User: A glutamine juts from the middle of a helical site on a DinB-like domain-containing protein from Bacteroidota. What does this surface want from a minibinder?

Target: MKKVAKENLIQLSGMLQLISKEQYTQNSEILSGSSVGQHIRHILEFYLLLVSGSFSGIISYDKRQRDKQIEENPLIALETIDRLLKGIDTLDLGQTVKFEGDFTTDGSHDNFTASSVGRELAYCIEHSIHHQAIIKAGLIGLGLSALTDEDFGVAYSTIRYRKNQCAQ

Starting binder: SEELARLKRELYERLKKYAENSPEIKRFVAGFKEHEKDPDFERKELKYFIRHMIYVLRYRVEAGKATEAERRLLEELEELLEEV

The two are predicted to dock like this:
Amino acid sequence: MKKVAKENLIQLSGMLQLISKEQYTQNSEILSGSSVGQHIRHILEFYLLLVSGSFSGIISYDKRQRDKQIEENPLIALETIDRLLKGIDTLDLGQTVKFEGDFTTDGSHDNFTASSVGRELAYCIEHSIHHQAIIKAGLIGLGLSALTDEDFGVAYSTIRYRKNQCAQ
Amino acid sequence: SEELARLKRELYERLKKYAENSPEIKRFVAGFKEHEKDPDFERKELKYFIRHMIYVLRYRVEAGKATEAERRLLEELEELLEEV
Repeated sequence: MKKVAKENLIQLSGMLQLISKEQYTQNSEILSGSSVGQHIRHILEFYLLLVSGSFSGIISYDKRQRDKQIEENPLIALETIDRLLKGIDTLDLGQTVKFEGDFTTDGSHDNFTASSVGRELAYCIEHSIHHQAIIKAGLIGLGLSALTDEDFGVAYSTIRYRKNQCAQ
Repeated sequence: SEELARLKRELYERLKKYAENSPEIKRFVAGFKEHEKDPDFERKELKYFIRHMIYVLRYRVEAGKATEAERRLLEELEELLEEV
């Protein structure tokens, strides 16, 4: 699972290497008024909170800082990915943790659920793929589809199916 | 600065040297040319870009995916990073 997360981050970096700061921060209707940079920040902050929460024993994705530097500069996003590649290697996937979540719209309820680092890493991967699919749609709408490859934002089971067809 | 311009030129020449036979290195060339257009692309940003390329190439070596050109570039980027 660590290898899958690292491959996911490397795939993100491929797009980030090519995107200009203007393209990265451009708001678009297809992204519901948000930017590619905001989606990237969201992805990376989930991974960051997983890594930090593994040390404290509590993982809470609601406590993101929403770091504007990550969403405004694709090179800072690349530097963040480099830190995450190292941080993922330190994880103990079998470690038990508490997941803290508030599923109300007014923040009135804190709930703790038993989880593991491995379960939360799988969640971060699926969360990333979901946002990548949104980013890809946004890039196509901006005429920037060349910034991503065919597998960007595609589930791993779908990628394996495609490879089996080519191997025949 | 003149030193920054020299370092950018040196990076470009090293990337271009190996690009013909590596889709990954071609991507590095395209990315460098795009980010170089940003007037805020200074020494710190150049360092981030070089370091990231090193991490990508190290991963490809570890995964058994790196070409000879990619291994050669990795060594040269590690040397260049020390100058930045």

Expert: That is the target's Gln17, with Leu18 to one side and Leu75, Glu79 and Asp82 to the other. All structures and binding effects here are computed, not measured. Mutated residues always belong to the binder, and their contact partners to the target.

User: What happens in round one, with E45Y, F49E and K65R?

Expert: Glu45 rests on Leu75, Phe49 grazes Gln17 and Leu75, and Lys65 grazes Glu7. The predicted loss is large, and no reliable pose emerges. A charge at position 49 may suit its greasy surroundings poorly.

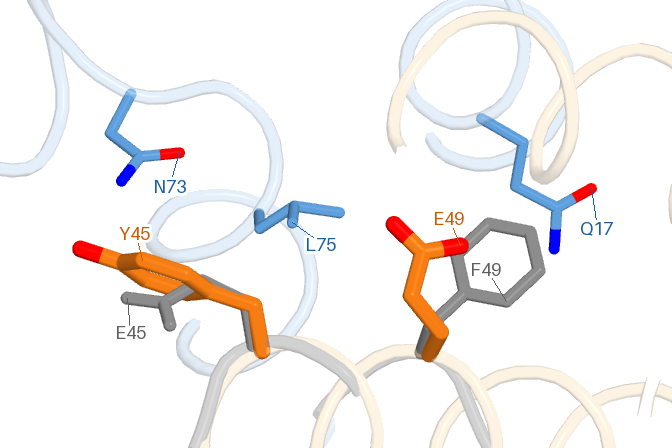
F49E and E45Y overlaid on the earlier pose near Gln17 and Leu75, with old side chains gray, new ones orange and target residues blue. These views use one predicted model apiece and draw its polar contacts as dashes; a bond that most other predictions lack is treated as absent in the text.

User: And Y48R?

Expert: Tyr48 lies against Glu79. The mutation is predicted to boost binding greatly, making this the template, the design later rounds build on. Arg48 touches Leu78 and Glu79, and binder Lys65 gains a salt bridge to Asp151. Positive charge probably suits the acidic Glu79.

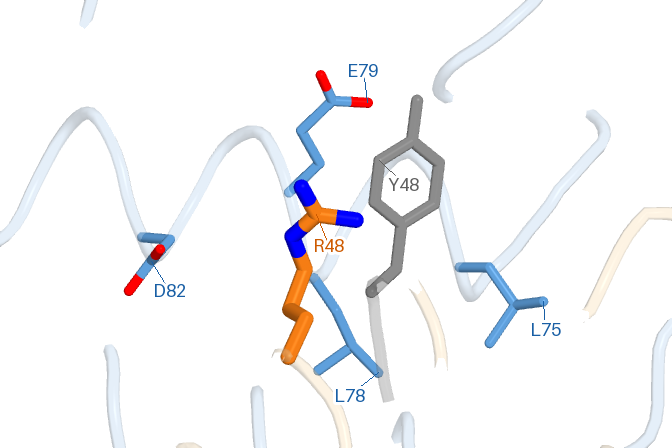
Y48R beside target Leu78 and Glu79.

User: What about R27E, F49T and V56I?

Expert: Arg27 touches Leu18 and hydrogen-bonds to Ala146's backbone. Phe49 meets Gln17, Leu75 and Leu78, while Val56 skims Ile10, Gly14 and Gln17. The trio is predicted to be very harmful. Docking becomes uncertain, perhaps partly because threonine cannot fill phenylalanine's space.

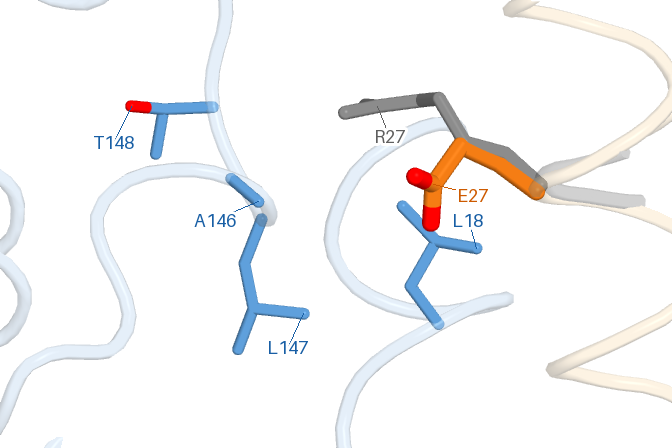
R27E overlaid on the earlier pose near target Leu18 and Ala146.

User: E20P, E34R and M53E?

Expert: Glu20 has no steady partner, Glu34 touches Ser20, and Met53 brushes Gln17. A large loss is predicted, with no dependable placement. Proline within a helix, or charge replacing methionine, could destabilize the binder itself.

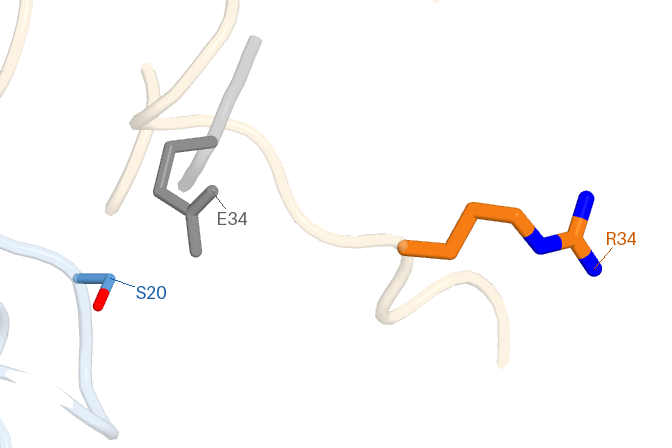
E34R overlaid on the earlier pose near target Ser20.

User: How do R27L, E45D and R51G fare?

Expert: Arg27 contacts Leu18 and Ala146, Glu45 now only grazes Leu75, and Arg51 forms a salt bridge with Asp82. They bring a predicted gain and enter the template. Leu27 lies on Gln17 and Leu18, Asp45 meets Leu75, and binder Arg48 shifts onto Leu75 and Ile76. Gly51 hardly reaches Asp82, so better packing may outweigh the lost bridge.

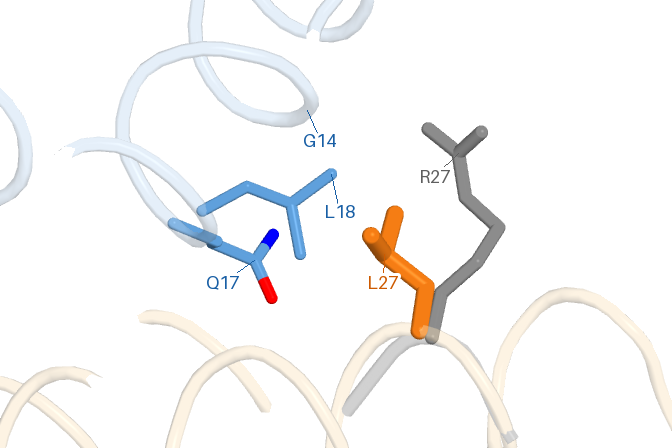
R27L near target Gln17 and Leu18, with the old binder overlaid on the new pose.

User: E34Y, H52R and K65R?

Expert: Glu34 touches Ser20, His52 hydrogen-bonds to Ser13 and Asp82, and Lys65 pairs with Glu7. These mutations are predicted to diminish binding sharply. No credible pose remains; arginine may be too long for the histidine's niche.

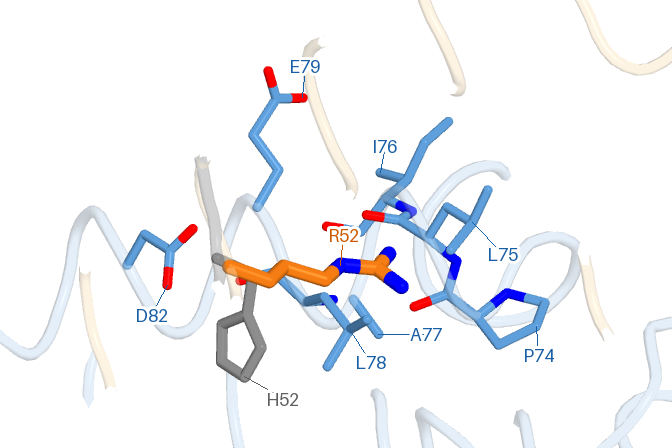
H52R overlaid on the earlier pose near target Leu78 and Asp82.

User: What of K26A, A30R and Y55T?

Expert: Lys26 lacks a steady contact, Ala30 skims Leu18, and Tyr55 covers Asp82 and Leu85. The set is predicted to be helpful and is carried forward. Arg30 now leans on Leu18, while Thr55 keeps Asp82. Covering that leucine may help, though no mutation is isolated.

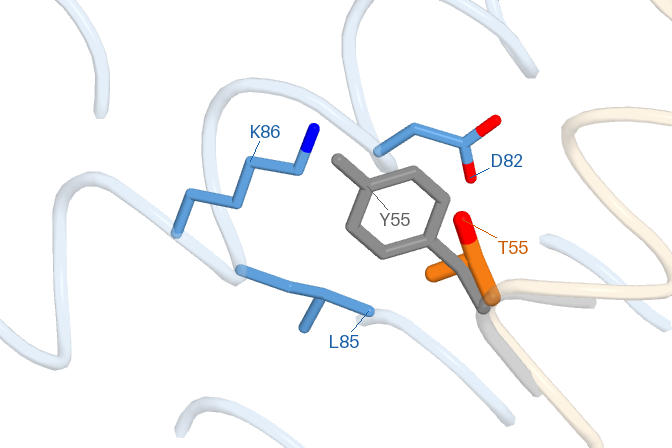
Y55T beside target Asp82 and Leu85.

User: R48L, T55R and Y59L?

Expert: Arg48 by now makes a salt bridge with Glu79, and Thr55 touches Asp82. Tyr59 lies across Lys6, Glu7 and Ile10, hydrogen-bonding to Glu7. This round gives a large predicted loss. Leu48 still touches Glu79, Arg55 adds Leu85 and Lys86, and Leu59 meets Ile10 and Leu85. Losing the Glu79 bridge, removing a ring and placing arginine beside lysine could each contribute.

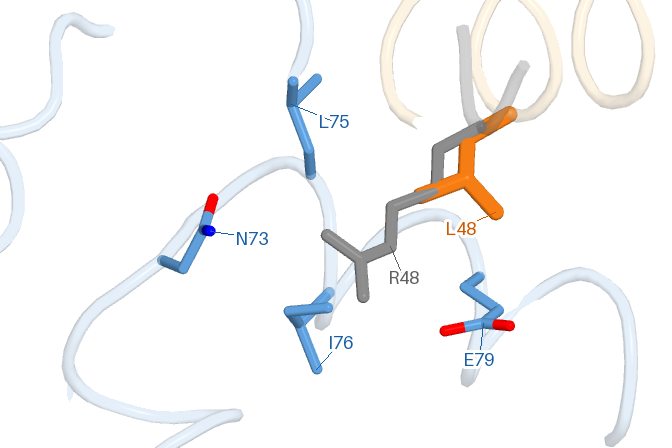
R48L beside target Leu75, Ile76 and Glu79.

User: E34I, T55E and Y59F?

Expert: Glu34 contacts Ser20, Thr55 Asp82, and Tyr59 the patch around Glu7. Predicted binding is about level, so the template stays. Ile34 adds Leu18, Glu55 pairs with Lys86, and Phe59 keeps the ring's packing. These additions may offset Glu7's lost bonds to binder Tyr59 and Lys65.

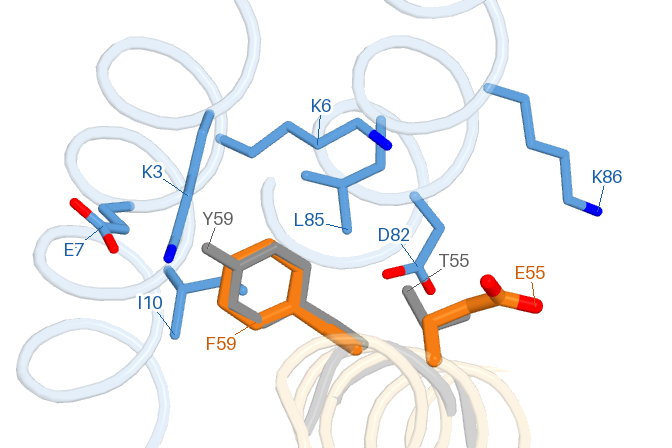
Y59F and T55E near target Glu7, Ile10, Asp82 and Lys86.

User: And Y59F with L27M and E34L?

Expert: Tyr59 bonds to Glu7, Leu27 touches Leu18, and Glu34 touches Ser20. The combination is predicted to be harmless but is not kept. Met27 holds Leu18, Leu34 spans Leu18 to Ser20, and Phe59 packs as tyrosine did, suggesting the hydroxyl is dispensable.

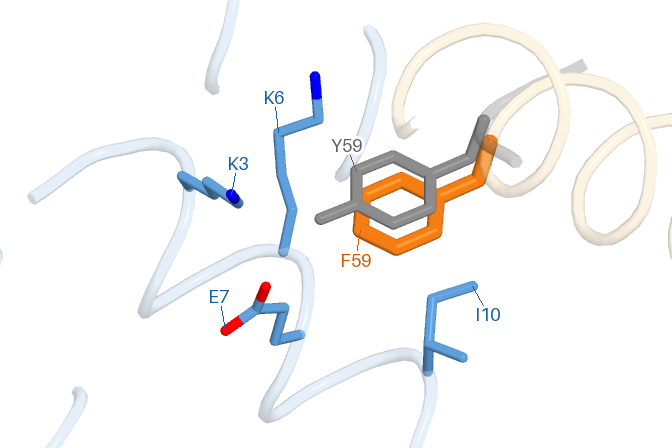
Y59F beside target Lys6, Glu7 and Ile10.

User: R48K alone?

Expert: Arg48 lies along Leu75 and Ile76 and bridges to Glu79. The swap is predicted to be neutral, and arginine stays. Lys48 touches Leu75 and Glu79 without the bridge, so a long positive side chain may matter more than exact pairing.

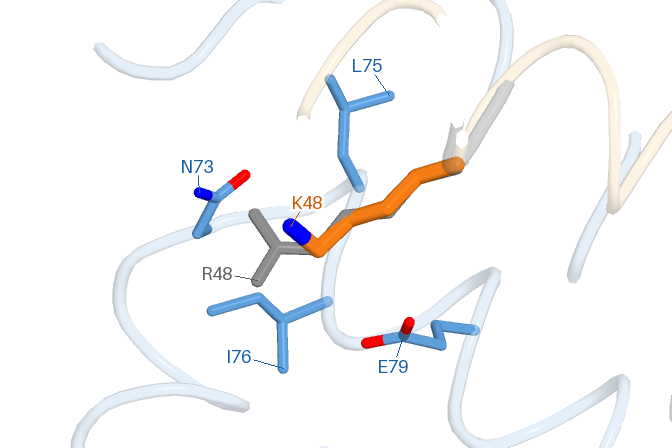
R48K beside target Leu75 and Glu79.

User: What about G31Y, H52S and T55N?

Expert: Gly31 skims Gln17 and Leu18, His52 hydrogen-bonds to Ser13, Gln17 and Asp82, and Thr55 touches Asp82. A steep predicted loss follows, without a trustworthy pose. Serine is probably too short for that network, and tyrosine may crowd glycine's spot.

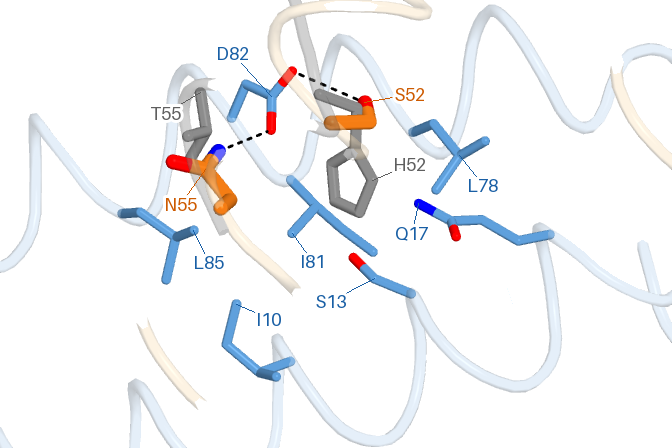
H52S and T55N overlaid on the earlier pose near target Ser13, Gln17 and Asp82.

User: E34R, D45N and T55S?

Expert: The old residues touch Ser20, Leu75 and Asp82, respectively. Little change is predicted, and the template stands. Arg34 spans Leu18 to Ser20, Asn45 keeps Leu75, and Ser55 hydrogen-bonds to Asp82. This suggests E34R's companions drove round four's loss.

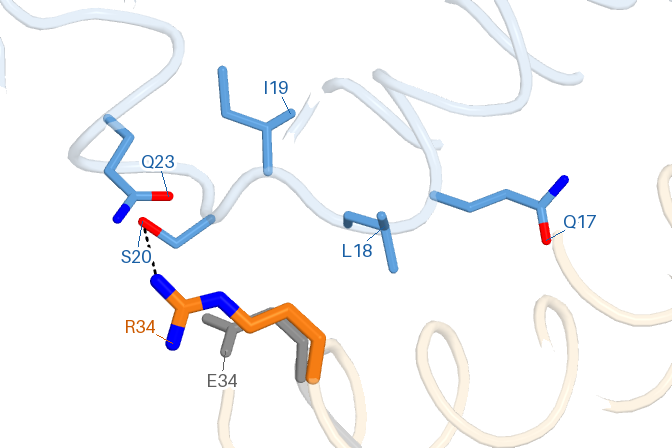
E34R beside target Leu18, Ile19 and Ser20.

User: R30S, E34D and H52F?

Expert: Arg30 covers Leu18, Glu34 meets Ser20, and His52 links Ser13, Gln17 and Asp82. Binding is predicted to diminish greatly. The binder sits differently, with Phe52 on Gly14, Gln17 and Leu18, Ser30 disengaged and Asp34 scarcely reaching Ser20. Phenylalanine's ring cannot make histidine's hydrogen bonds, which may explain the move.

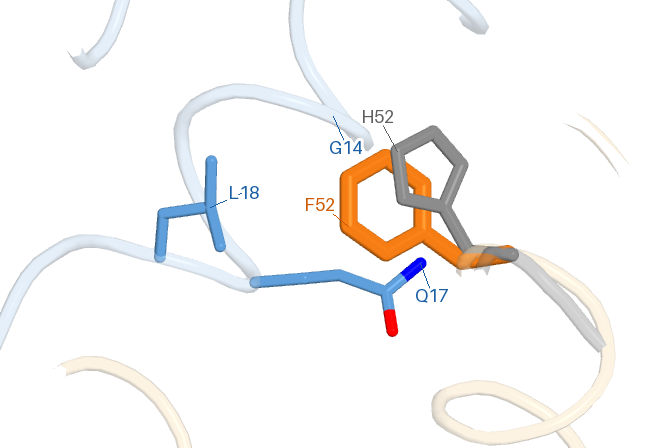
H52F near target Gly14, Gln17 and Leu18, with the old binder overlaid on the new pose.

User: How about E20G, E34I and F49L?

Expert: Glu20 has no steady partner, Glu34 touches Ser20, and Phe49 brushes Gln17, Leu75 and Leu78. These are predicted to be harmless, leaving the template unchanged. Ile34 adds Leu18, and Leu49 grazes Leu75 and Leu78. Unlike glutamate or threonine, leucine plausibly preserves the greasy bulk needed there.

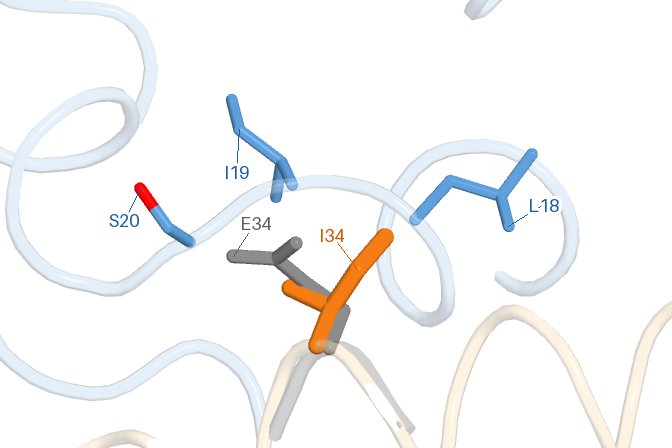
E34I beside target Leu18 and Ser20.

User: E34V, D45W and T55N?

Expert: The original partners are again Ser20, Leu75 and Asp82. The result is a predicted loss. Val34 moves to Leu18, Trp45 adds Ile76, and Asn55 hydrogen-bonds to Asp82, but binder His35 loses its hold on Leu16, Gln17 and Pro74. Bulky tryptophan may nudge it away.

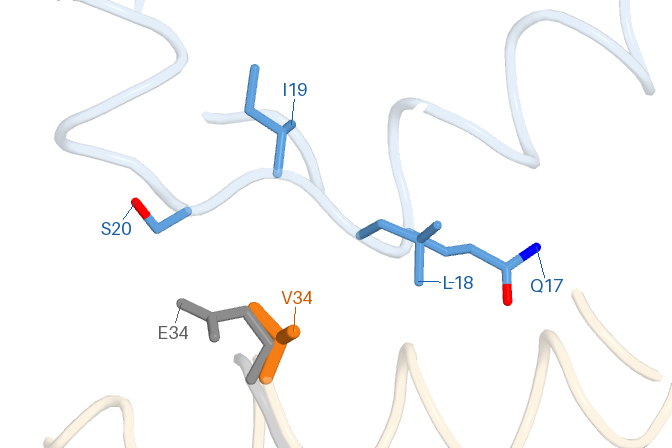
E34V near target Leu18 and Ser20.

User: L27Y, R30M and D45E?

Expert: Leu27 and Arg30 rest on Leu18, and Asp45 on Leu75. The set is predicted to be harmful. Met30 and Glu45 keep those partners, but Tyr27 only grazes Gln17 and Leu18, and binder His35 stops packing against Gln17. A rigid ring may fit position 27 less well than leucine or methionine.

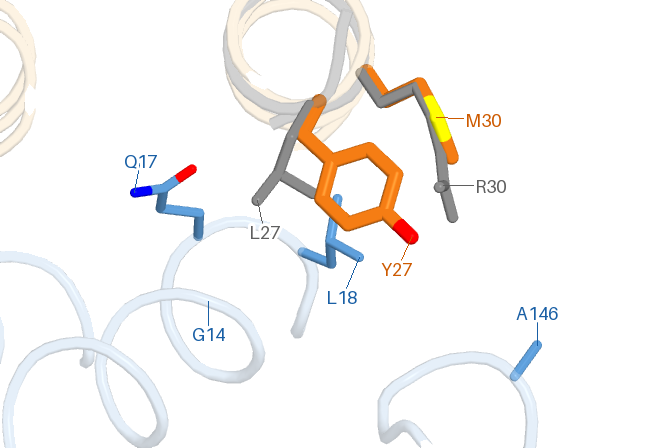
L27Y and R30M near target Gln17 and Leu18.

User: Which design is best overall?

Expert: The template from round seven, a large predicted gain over the start. It carries K26A, R27L, A30R, E45D, Y48R, R51G and Y55T.

Final binder: SEELARLKRELYERLKKYAENSPEIALFVRGFKEHEKDPDFERKDLKRFIGHMITVLRYRVEAGKATEAERRLLEELEELLEEV

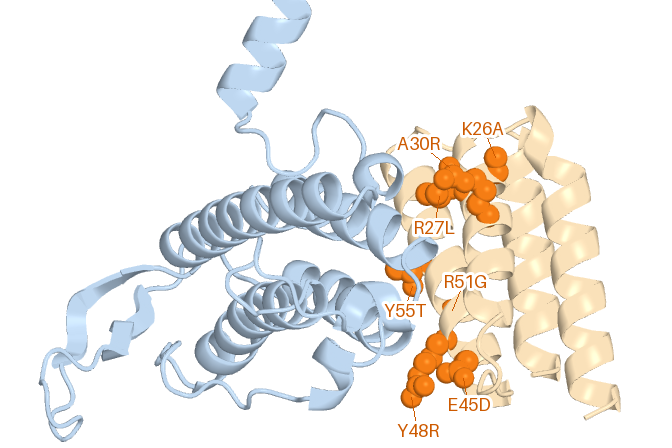
The final complex, with the target pale blue, the binder pale orange and mutated side chains as orange spheres.

User: So what does this target want?

Expert: The predictions favor a long positive side chain at binder position 48, beside target Leu75 and Glu79; only this position is tested alone. They also favor keeping His52 among Ser13, Gln17 and Asp82, and His35 against the backbone of Leu16 and Gln17.

Around that core, they favor leucine or methionine at 27 and arginine at 30 over Leu18, a hydrophobic residue at 49, and an aromatic ring at 59 against Ile10. Small polar residues suit 45 and 55, with glutamate also tolerated at 55, while 34 accepts varied side chains.

Judging from combined mutations, they disfavor replacing His52, removing the positive charge at 48, making 49 polar, and putting large rings at 27, 31 or 45.